A binder for a charged, largely helical protein surface has to cover the exposed nonpolar side chains while accommodating the acids and bases that lie among them. Any polar group it buries gives up its water and needs a partner in return. Here that problem was posed by a phage-related protein from Bacillota, and the binder was a nanobody (VHH) of 122 residues. All structures and effects on binding described here were predicted by computer, and none was measured.

Target sequence: MFNKKNNIFVRTPDLKLQTYHTSGGKDLIIEYLDSLPKDESALGYAILEMLANRGFEALEALETRQVRGKLWEIKFRRKNRIFYAVVEDGCVYLLHACKKQKGKAEIHEIETALQRMKEIL

Starting nanobody sequence: QVQLVESGGGVVQAGGSLRLSCAASGSNFDIVGMAWYRQAPGNVRRLVAAISGSGRHKNYEDSVRGRFTISRDNAENTVSLQMNSLKPEDTAIYYCNVYYVDEDTEKLYESWGQGTQVTVSS

Residues are numbered sequentially along each chain, without an antibody numbering scheme. In the starting model, the nanobody's three binding loops (CDR1 to CDR3) and part of its framework lay against a helical stretch of the target running from Lys38 to Arg54. CDR3 also reached the target's Glu60 and Arg77. Each mutant carried one substitution and was compared with the running best, initially the starting design.

The first mutant, K107S, shortened a CDR3 lysine that made a hydrogen bond to the backbone of the target's Glu60. Predicted affinity was essentially unchanged, and the starting design was kept. Ser107 only grazed the target's Ala61, and the nanobody's Ser52 no longer rested against target Glu49. The lysine's hydrogen bond probably contributed little, as is common when a flexible side chain competes with water for its partner.

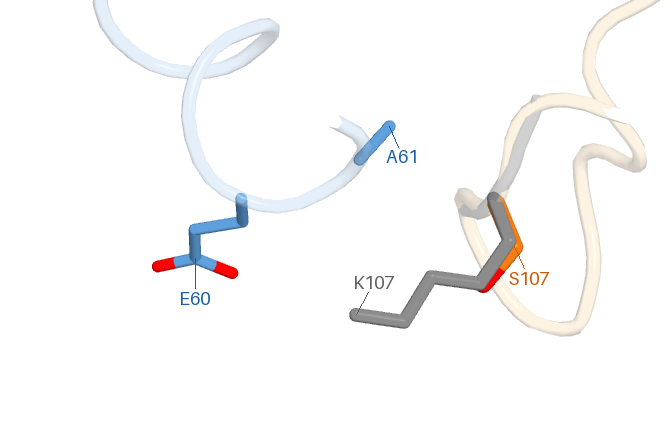
The K107S substitution beside target Glu60 and Ala61, with the old side chain in gray, the new one in orange and target residues in blue. The close-ups each come from a single predicted structure, whose polar contacts are dashed; the text follows the consensus of the predictions, so the two can differ.

In CDR1, V32T replaced a valine that lay against the target's Ala46 and Met50. The predicted effect was strongly negative, and the mutant could not be placed on the target with confidence. Threonine has nearly the shape of valine but carries a hydroxyl in place of one methyl group. The likely cost was that of pressing this hydroxyl against a nonpolar patch with no good hydrogen-bonding partner.

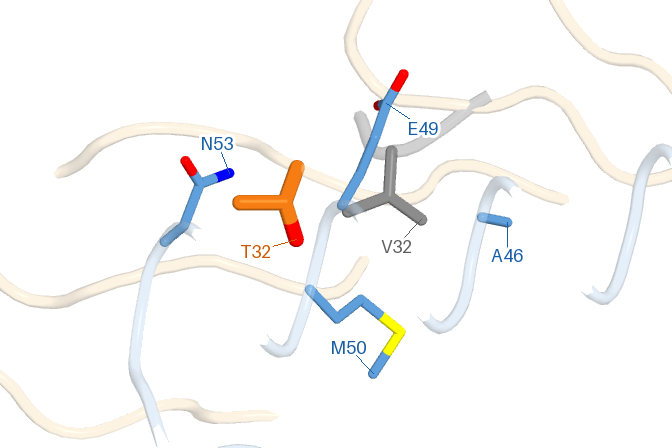
V32T, shown with target Ala46, Glu49, Met50 and Asn53.

G53L added a side chain in CDR2, where glycine had made only glancing contact with the target's Glu49. This mutant ranked worse. Leu53 formed a hydrogen bond to Glu49 through its backbone, but the nanobody's Val32 lost contact with target Ala46, and its Leu108 with target Met50. The leucine seemed to find no nonpolar surface of its own while disturbing the packing elsewhere.

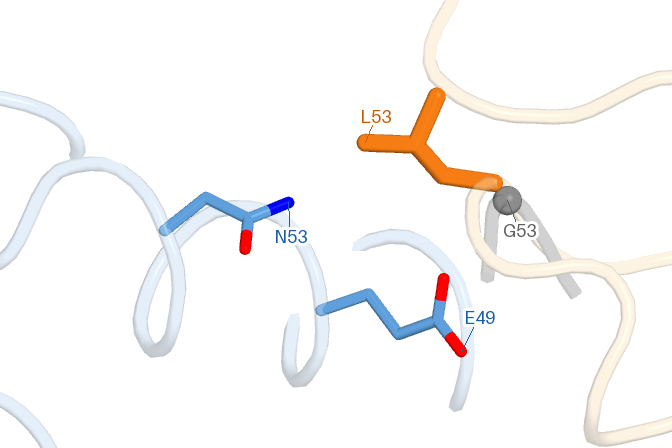
G53L near target Glu49 and Asn53.

Val101 in CDR3 sat against the target's Met50 and Arg54, and V101L lengthened it by one carbon. Predicted affinity was much lower, and no reliable model of the complex emerged. Leucine is just as nonpolar but branches farther from the backbone, so the difficulty was probably one of fit in a space that suited the more compact valine.

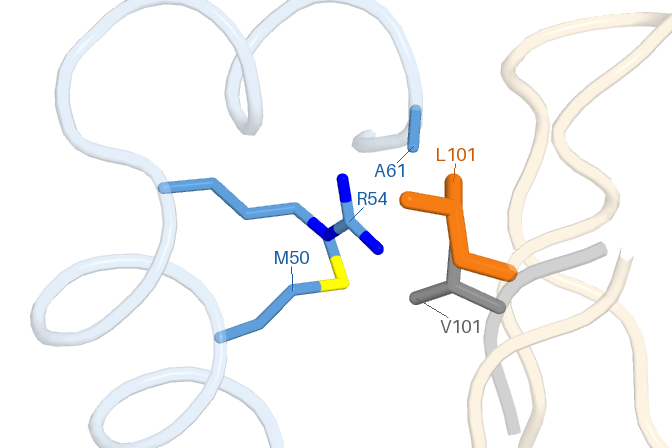
V101L with Met50, Arg54 and Ala61 of the target.

S52F put an aromatic ring in place of a small CDR2 residue that rested against the target's Glu49. The substitution was expected to hurt considerably, and it left the binding arrangement uncertain. There were thus no contacts to interpret, but a broad, rigid ring may have been hard to accommodate so close to the target helix.

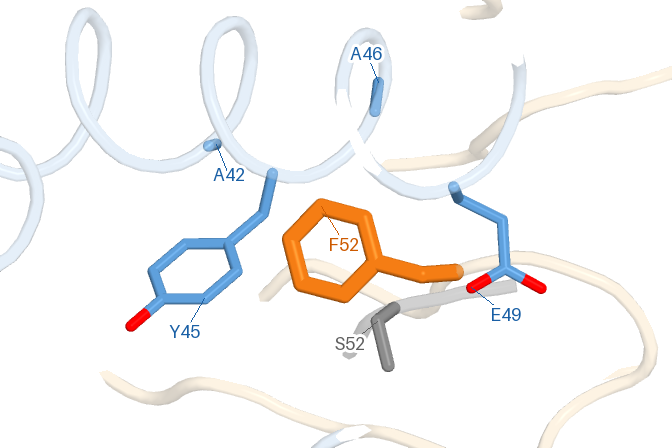
S52F beside target Ala42, Tyr45, Ala46 and Glu49.

L108I exchanged the CDR3 leucine that covered the target's Met50 for its isomer. The predicted effect was negative. Ile108 lay against target Ala61 instead, and the backbones of nanobody residues 106 and 108 both formed hydrogen bonds with the backbone of that alanine. These additions apparently did not make up for leaving Met50, a reminder that new contacts need not mean a better design.

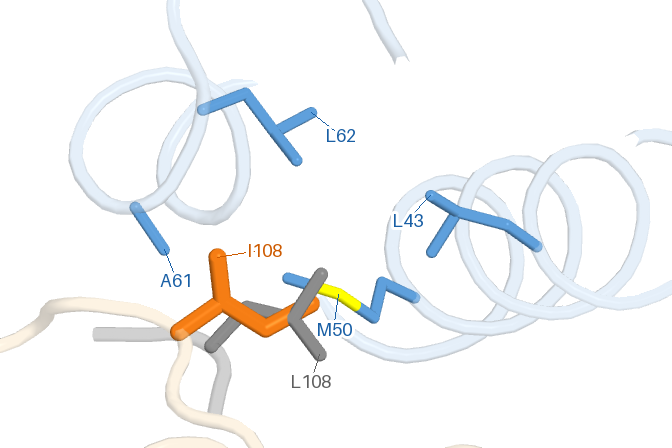
L108I among target Leu43, Met50, Ala61 and Leu62.

Farther along CDR3, Glu110 formed a salt bridge with the target's Arg77, and E110V replaced it with a short nonpolar residue. The mutant ranked far worse and had no dependable placement on the target. Valine could neither reach the arginine in the same way nor balance its charge, which suggested that the ion pair helped hold the loop in position.

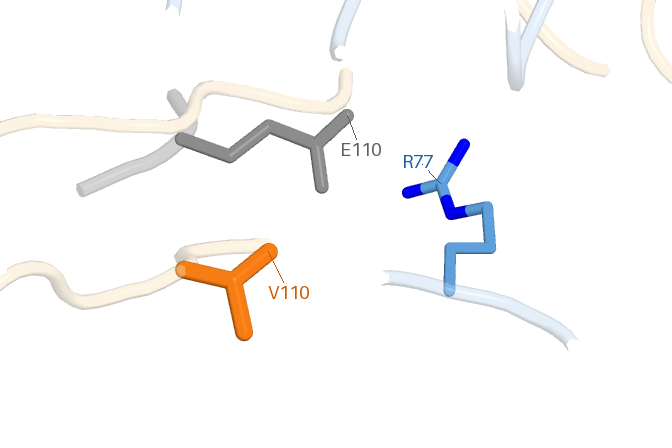
E110V and target Arg77.

E106G removed another CDR3 glutamate, this one lying close to the target's Glu60, which bears the same charge. Predicted affinity was higher, and this mutant displaced the starting design as the running best. Gly106 did no more than brush the target's Ala61, so the gain probably came from relieving repulsion between the carboxylates. The opposite outcomes at positions 106 and 110 showed how the value of a charge depended on its neighbor across the interface.

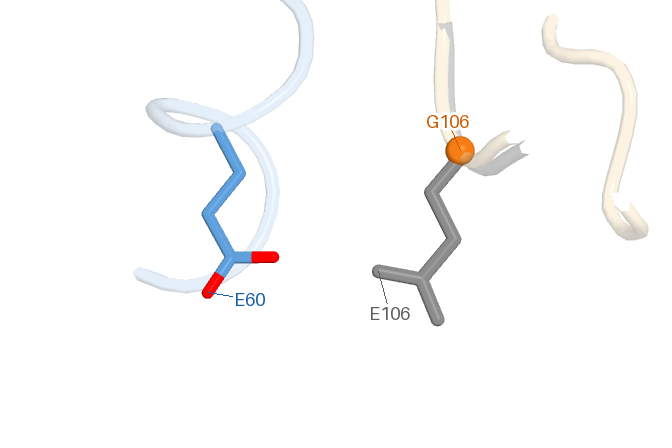
E106G next to target Glu60.

In the new running best, the nanobody's Ser52 both touched the target's Glu49 and hydrogen-bonded to it. S52N replaced its hydroxyl with a larger amide group. The predicted effect was strongly negative. Asn52 still made a hydrogen bond to Glu49 but no longer packed against it. That bond was evidently not enough, perhaps because the amide fitted poorly and was costly to strip of water.

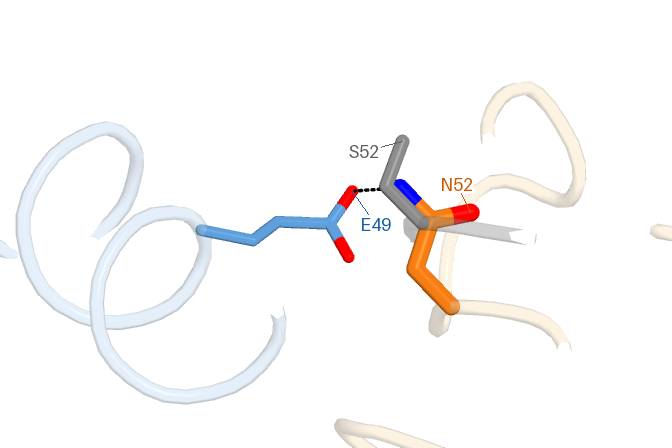
S52N facing target Glu49.

S52M exchanged the same serine, with its hydrogen bond and close approach to target Glu49, for a long, flexible, nonpolar residue. This mutant ranked far worse than the running best, and its position on the target could not be established. Methionine gave up the hydrogen bond and may have been too long or too mobile to pack well in return.

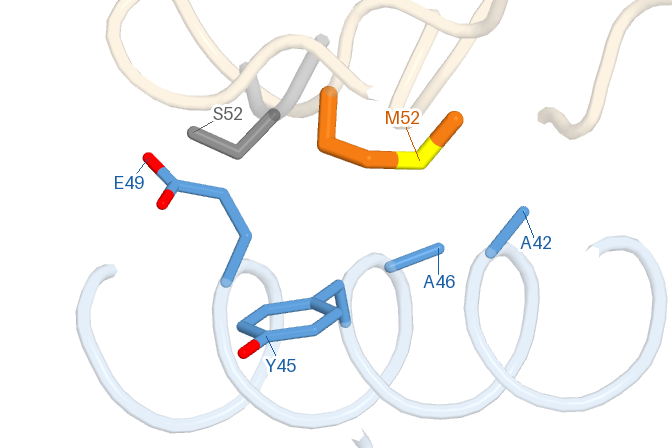
S52M with target Ala42, Tyr45, Ala46 and Glu49.

G53E placed an acid at the CDR2 glycine that had scarcely touched the target's Glu49. The substitution was expected to help, and it joined E106G in the running best. Glu53 made a backbone hydrogen bond to Glu49 and, although close to that like charge, formed a salt bridge with the target's Arg54, which the nanobody's Glu103 ceased to pair with. The nanobody's Asn59 and Lys107 also gained hydrogen bonds to the target backbone, at Lys38 and Glu60 respectively. Leucine had made the same backbone bond from position 53 and ranked worse, so the benefit more likely came from the charged side chain or the accompanying adjustments.

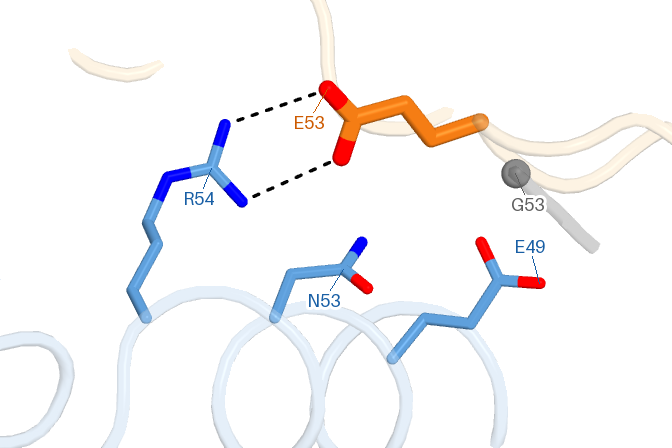
G53E with Glu49, Asn53 and Arg54 of the target.

With Glu53 now beside it, the nanobody's Ser52 still made its hydrogen bond to the target's Glu49. S52I replaced it with a branched hydrocarbon side chain. The predicted effect was positive, and the mutant became the running best. Ile52 nestled against the target's Phe9, Tyr45, Ala46 and Glu49, and the nanobody's His57 gained contact with target Ile8, although Glu53 lost its salt bridge to target Arg54. Isoleucine, compact and branched near the backbone, probably filled a hollow that phenylalanine, asparagine and methionine had matched poorly. Those residues had been tested without Glu53, however, so the changed neighbor may also have mattered.

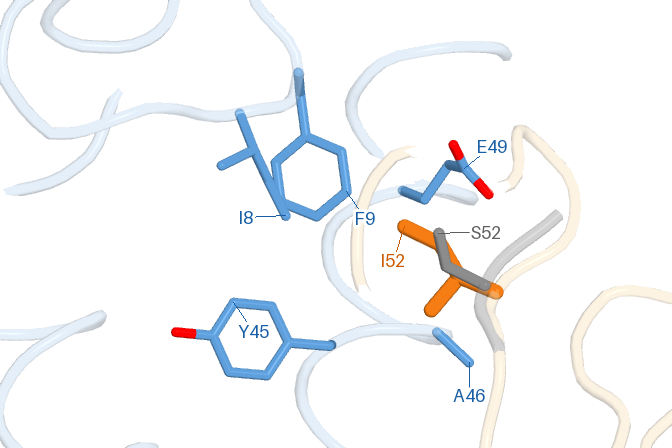
S52I among target Ile8, Phe9, Tyr45, Ala46 and Glu49.

Ser54 of CDR2 held the target's Glu49 by hydrogen bonds from both its backbone and its hydroxyl, and S54R substituted a long, basic residue. Predicted affinity fell sharply, and the complex could not be modelled with confidence. Although arginine is opposite in charge to glutamate, it probably could not reproduce the short-range geometry by which serine cradled the carboxylate.

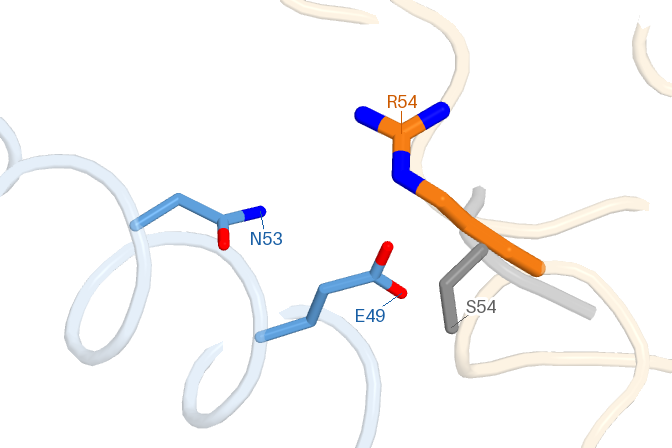
S54R beside target Glu49 and Asn53.

By this stage, Gly106 in CDR3 made a backbone-to-backbone hydrogen bond with the target's Ala61. G106S gave it a small polar side chain. The predicted effect was neutral, and glycine was retained. Ser106 preserved the backbone bond and added contact with target Glu60. This suggested that the earlier gain had owed more to removing the negative charge than to any special flexibility of glycine.

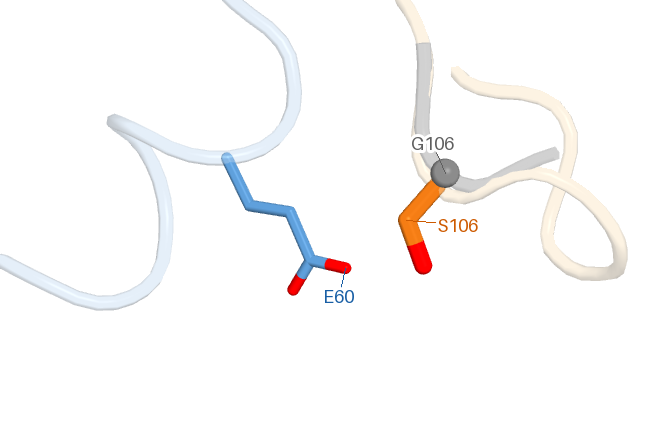
G106S next to target Glu60.

Tyr99 of CDR3 lay against the target's Leu43 and hydrogen-bonded to its Arg77. Y99D replaced the tyrosine with a short acid, and the mutant ranked far worse. Asp99 formed a salt bridge with Arg77, but the contact with Leu43 disappeared, as did that between nanobody His57 and target Ile8. The ion pair apparently could not compensate for the nonpolar surface lost with the ring.

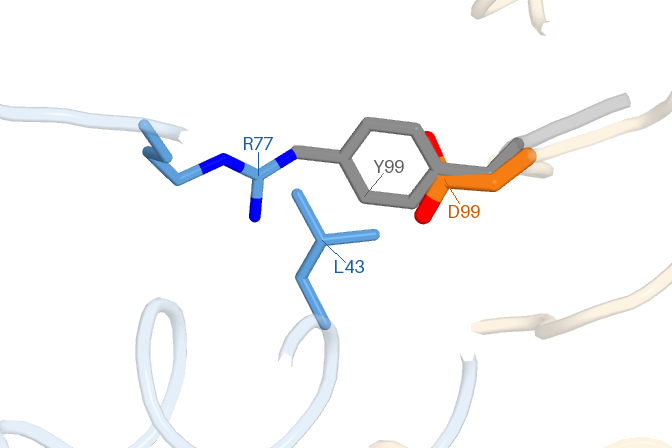
Y99D with target Leu43 and Arg77.

Y99G removed the same side chain altogether, taking away the ring that met target Leu43 and the hydroxyl that reached target Arg77. Predicted affinity was much lower. Gly99 had no consistent contact with the target, and the nanobody's Leu108 came away from target Met50. The deletion probably left a gap and loosened the loop around it.

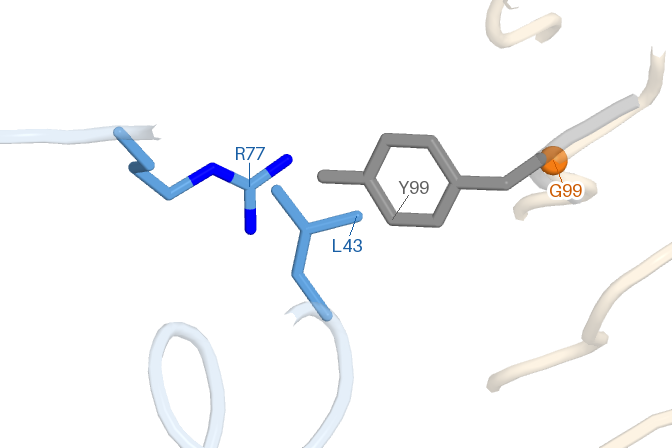
Y99G with target Leu43 and Arg77.

Y99F removed only the hydroxyl from this tyrosine, whose partners were the target's Leu43 and Arg77. The mutant ranked about level with the running best, which kept Tyr99. Phe99 stayed against Leu43 without the hydrogen bond to Arg77, while the contacts of nanobody His57 with target Ile8 and of nanobody Leu108 with target Met50 lapsed. Together, the variants at position 99 indicated that the ring mattered much more than the hydroxyl.

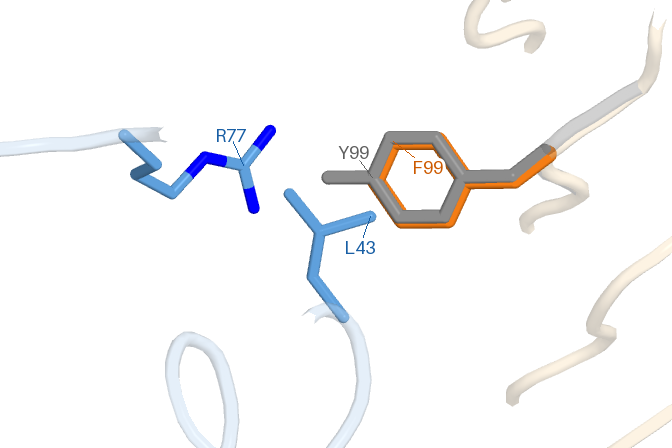
Y99F with target Leu43 and Arg77.

R56S shortened a CDR2 arginine that only skimmed the target's Ile8. Predicted affinity hardly changed, and the arginine was kept. Ser56 made slight contact with target Glu49, and the nanobody's His57 moved off Ile8. Position 56 probably lay at the rim of the interface, where neither side chain contributed much.

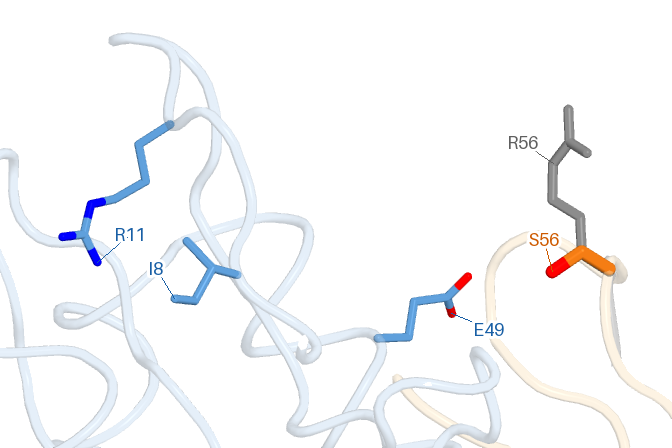
R56S near target Ile8, Arg11 and Glu49.

The best design overall combined E106G, G53E and S52I. It ranked far better than the starting nanobody, and its interface was predicted with confidence.

Final nanobody sequence: QVQLVESGGGVVQAGGSLRLSCAASGSNFDIVGMAWYRQAPGNVRRLVAAIIESGRHKNYEDSVRGRFTISRDNAENTVSLQMNSLKPEDTAIYYCNVYYVDEDTGKLYESWGQGTQVTVSS

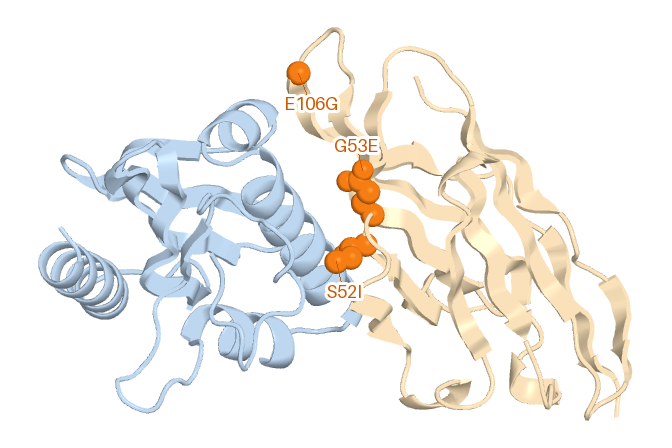
The final complex, with the target in pale blue, the nanobody in pale orange and the side chains that differ from the start as orange spheres.

Overall, the predictions favored closely fitted nonpolar side chains on the nanobody: Ile52 against the target's Phe9, Tyr45 and Ala46, Val32 and Leu108 against its Met50, Val101 against its Ala61, and an aromatic ring at position 99 against its Leu43. Among polar residues, they favored a small hydrogen-bond donor at position 54 for target Glu49 and an acid at position 110 for target Arg77. Glutamate was preferred at position 53, although its salt bridge did not survive into the final model. Position 106 did best with a small, uncharged residue whose backbone paired with target Ala61, while positions 56 and 107 tolerated serine. The changes to avoid were an acid beside target Glu60, a polar group at position 32, a long side chain at position 54, loss of the ring at position 99, and nonpolar replacements of a different shape at positions 52, 101 and 108.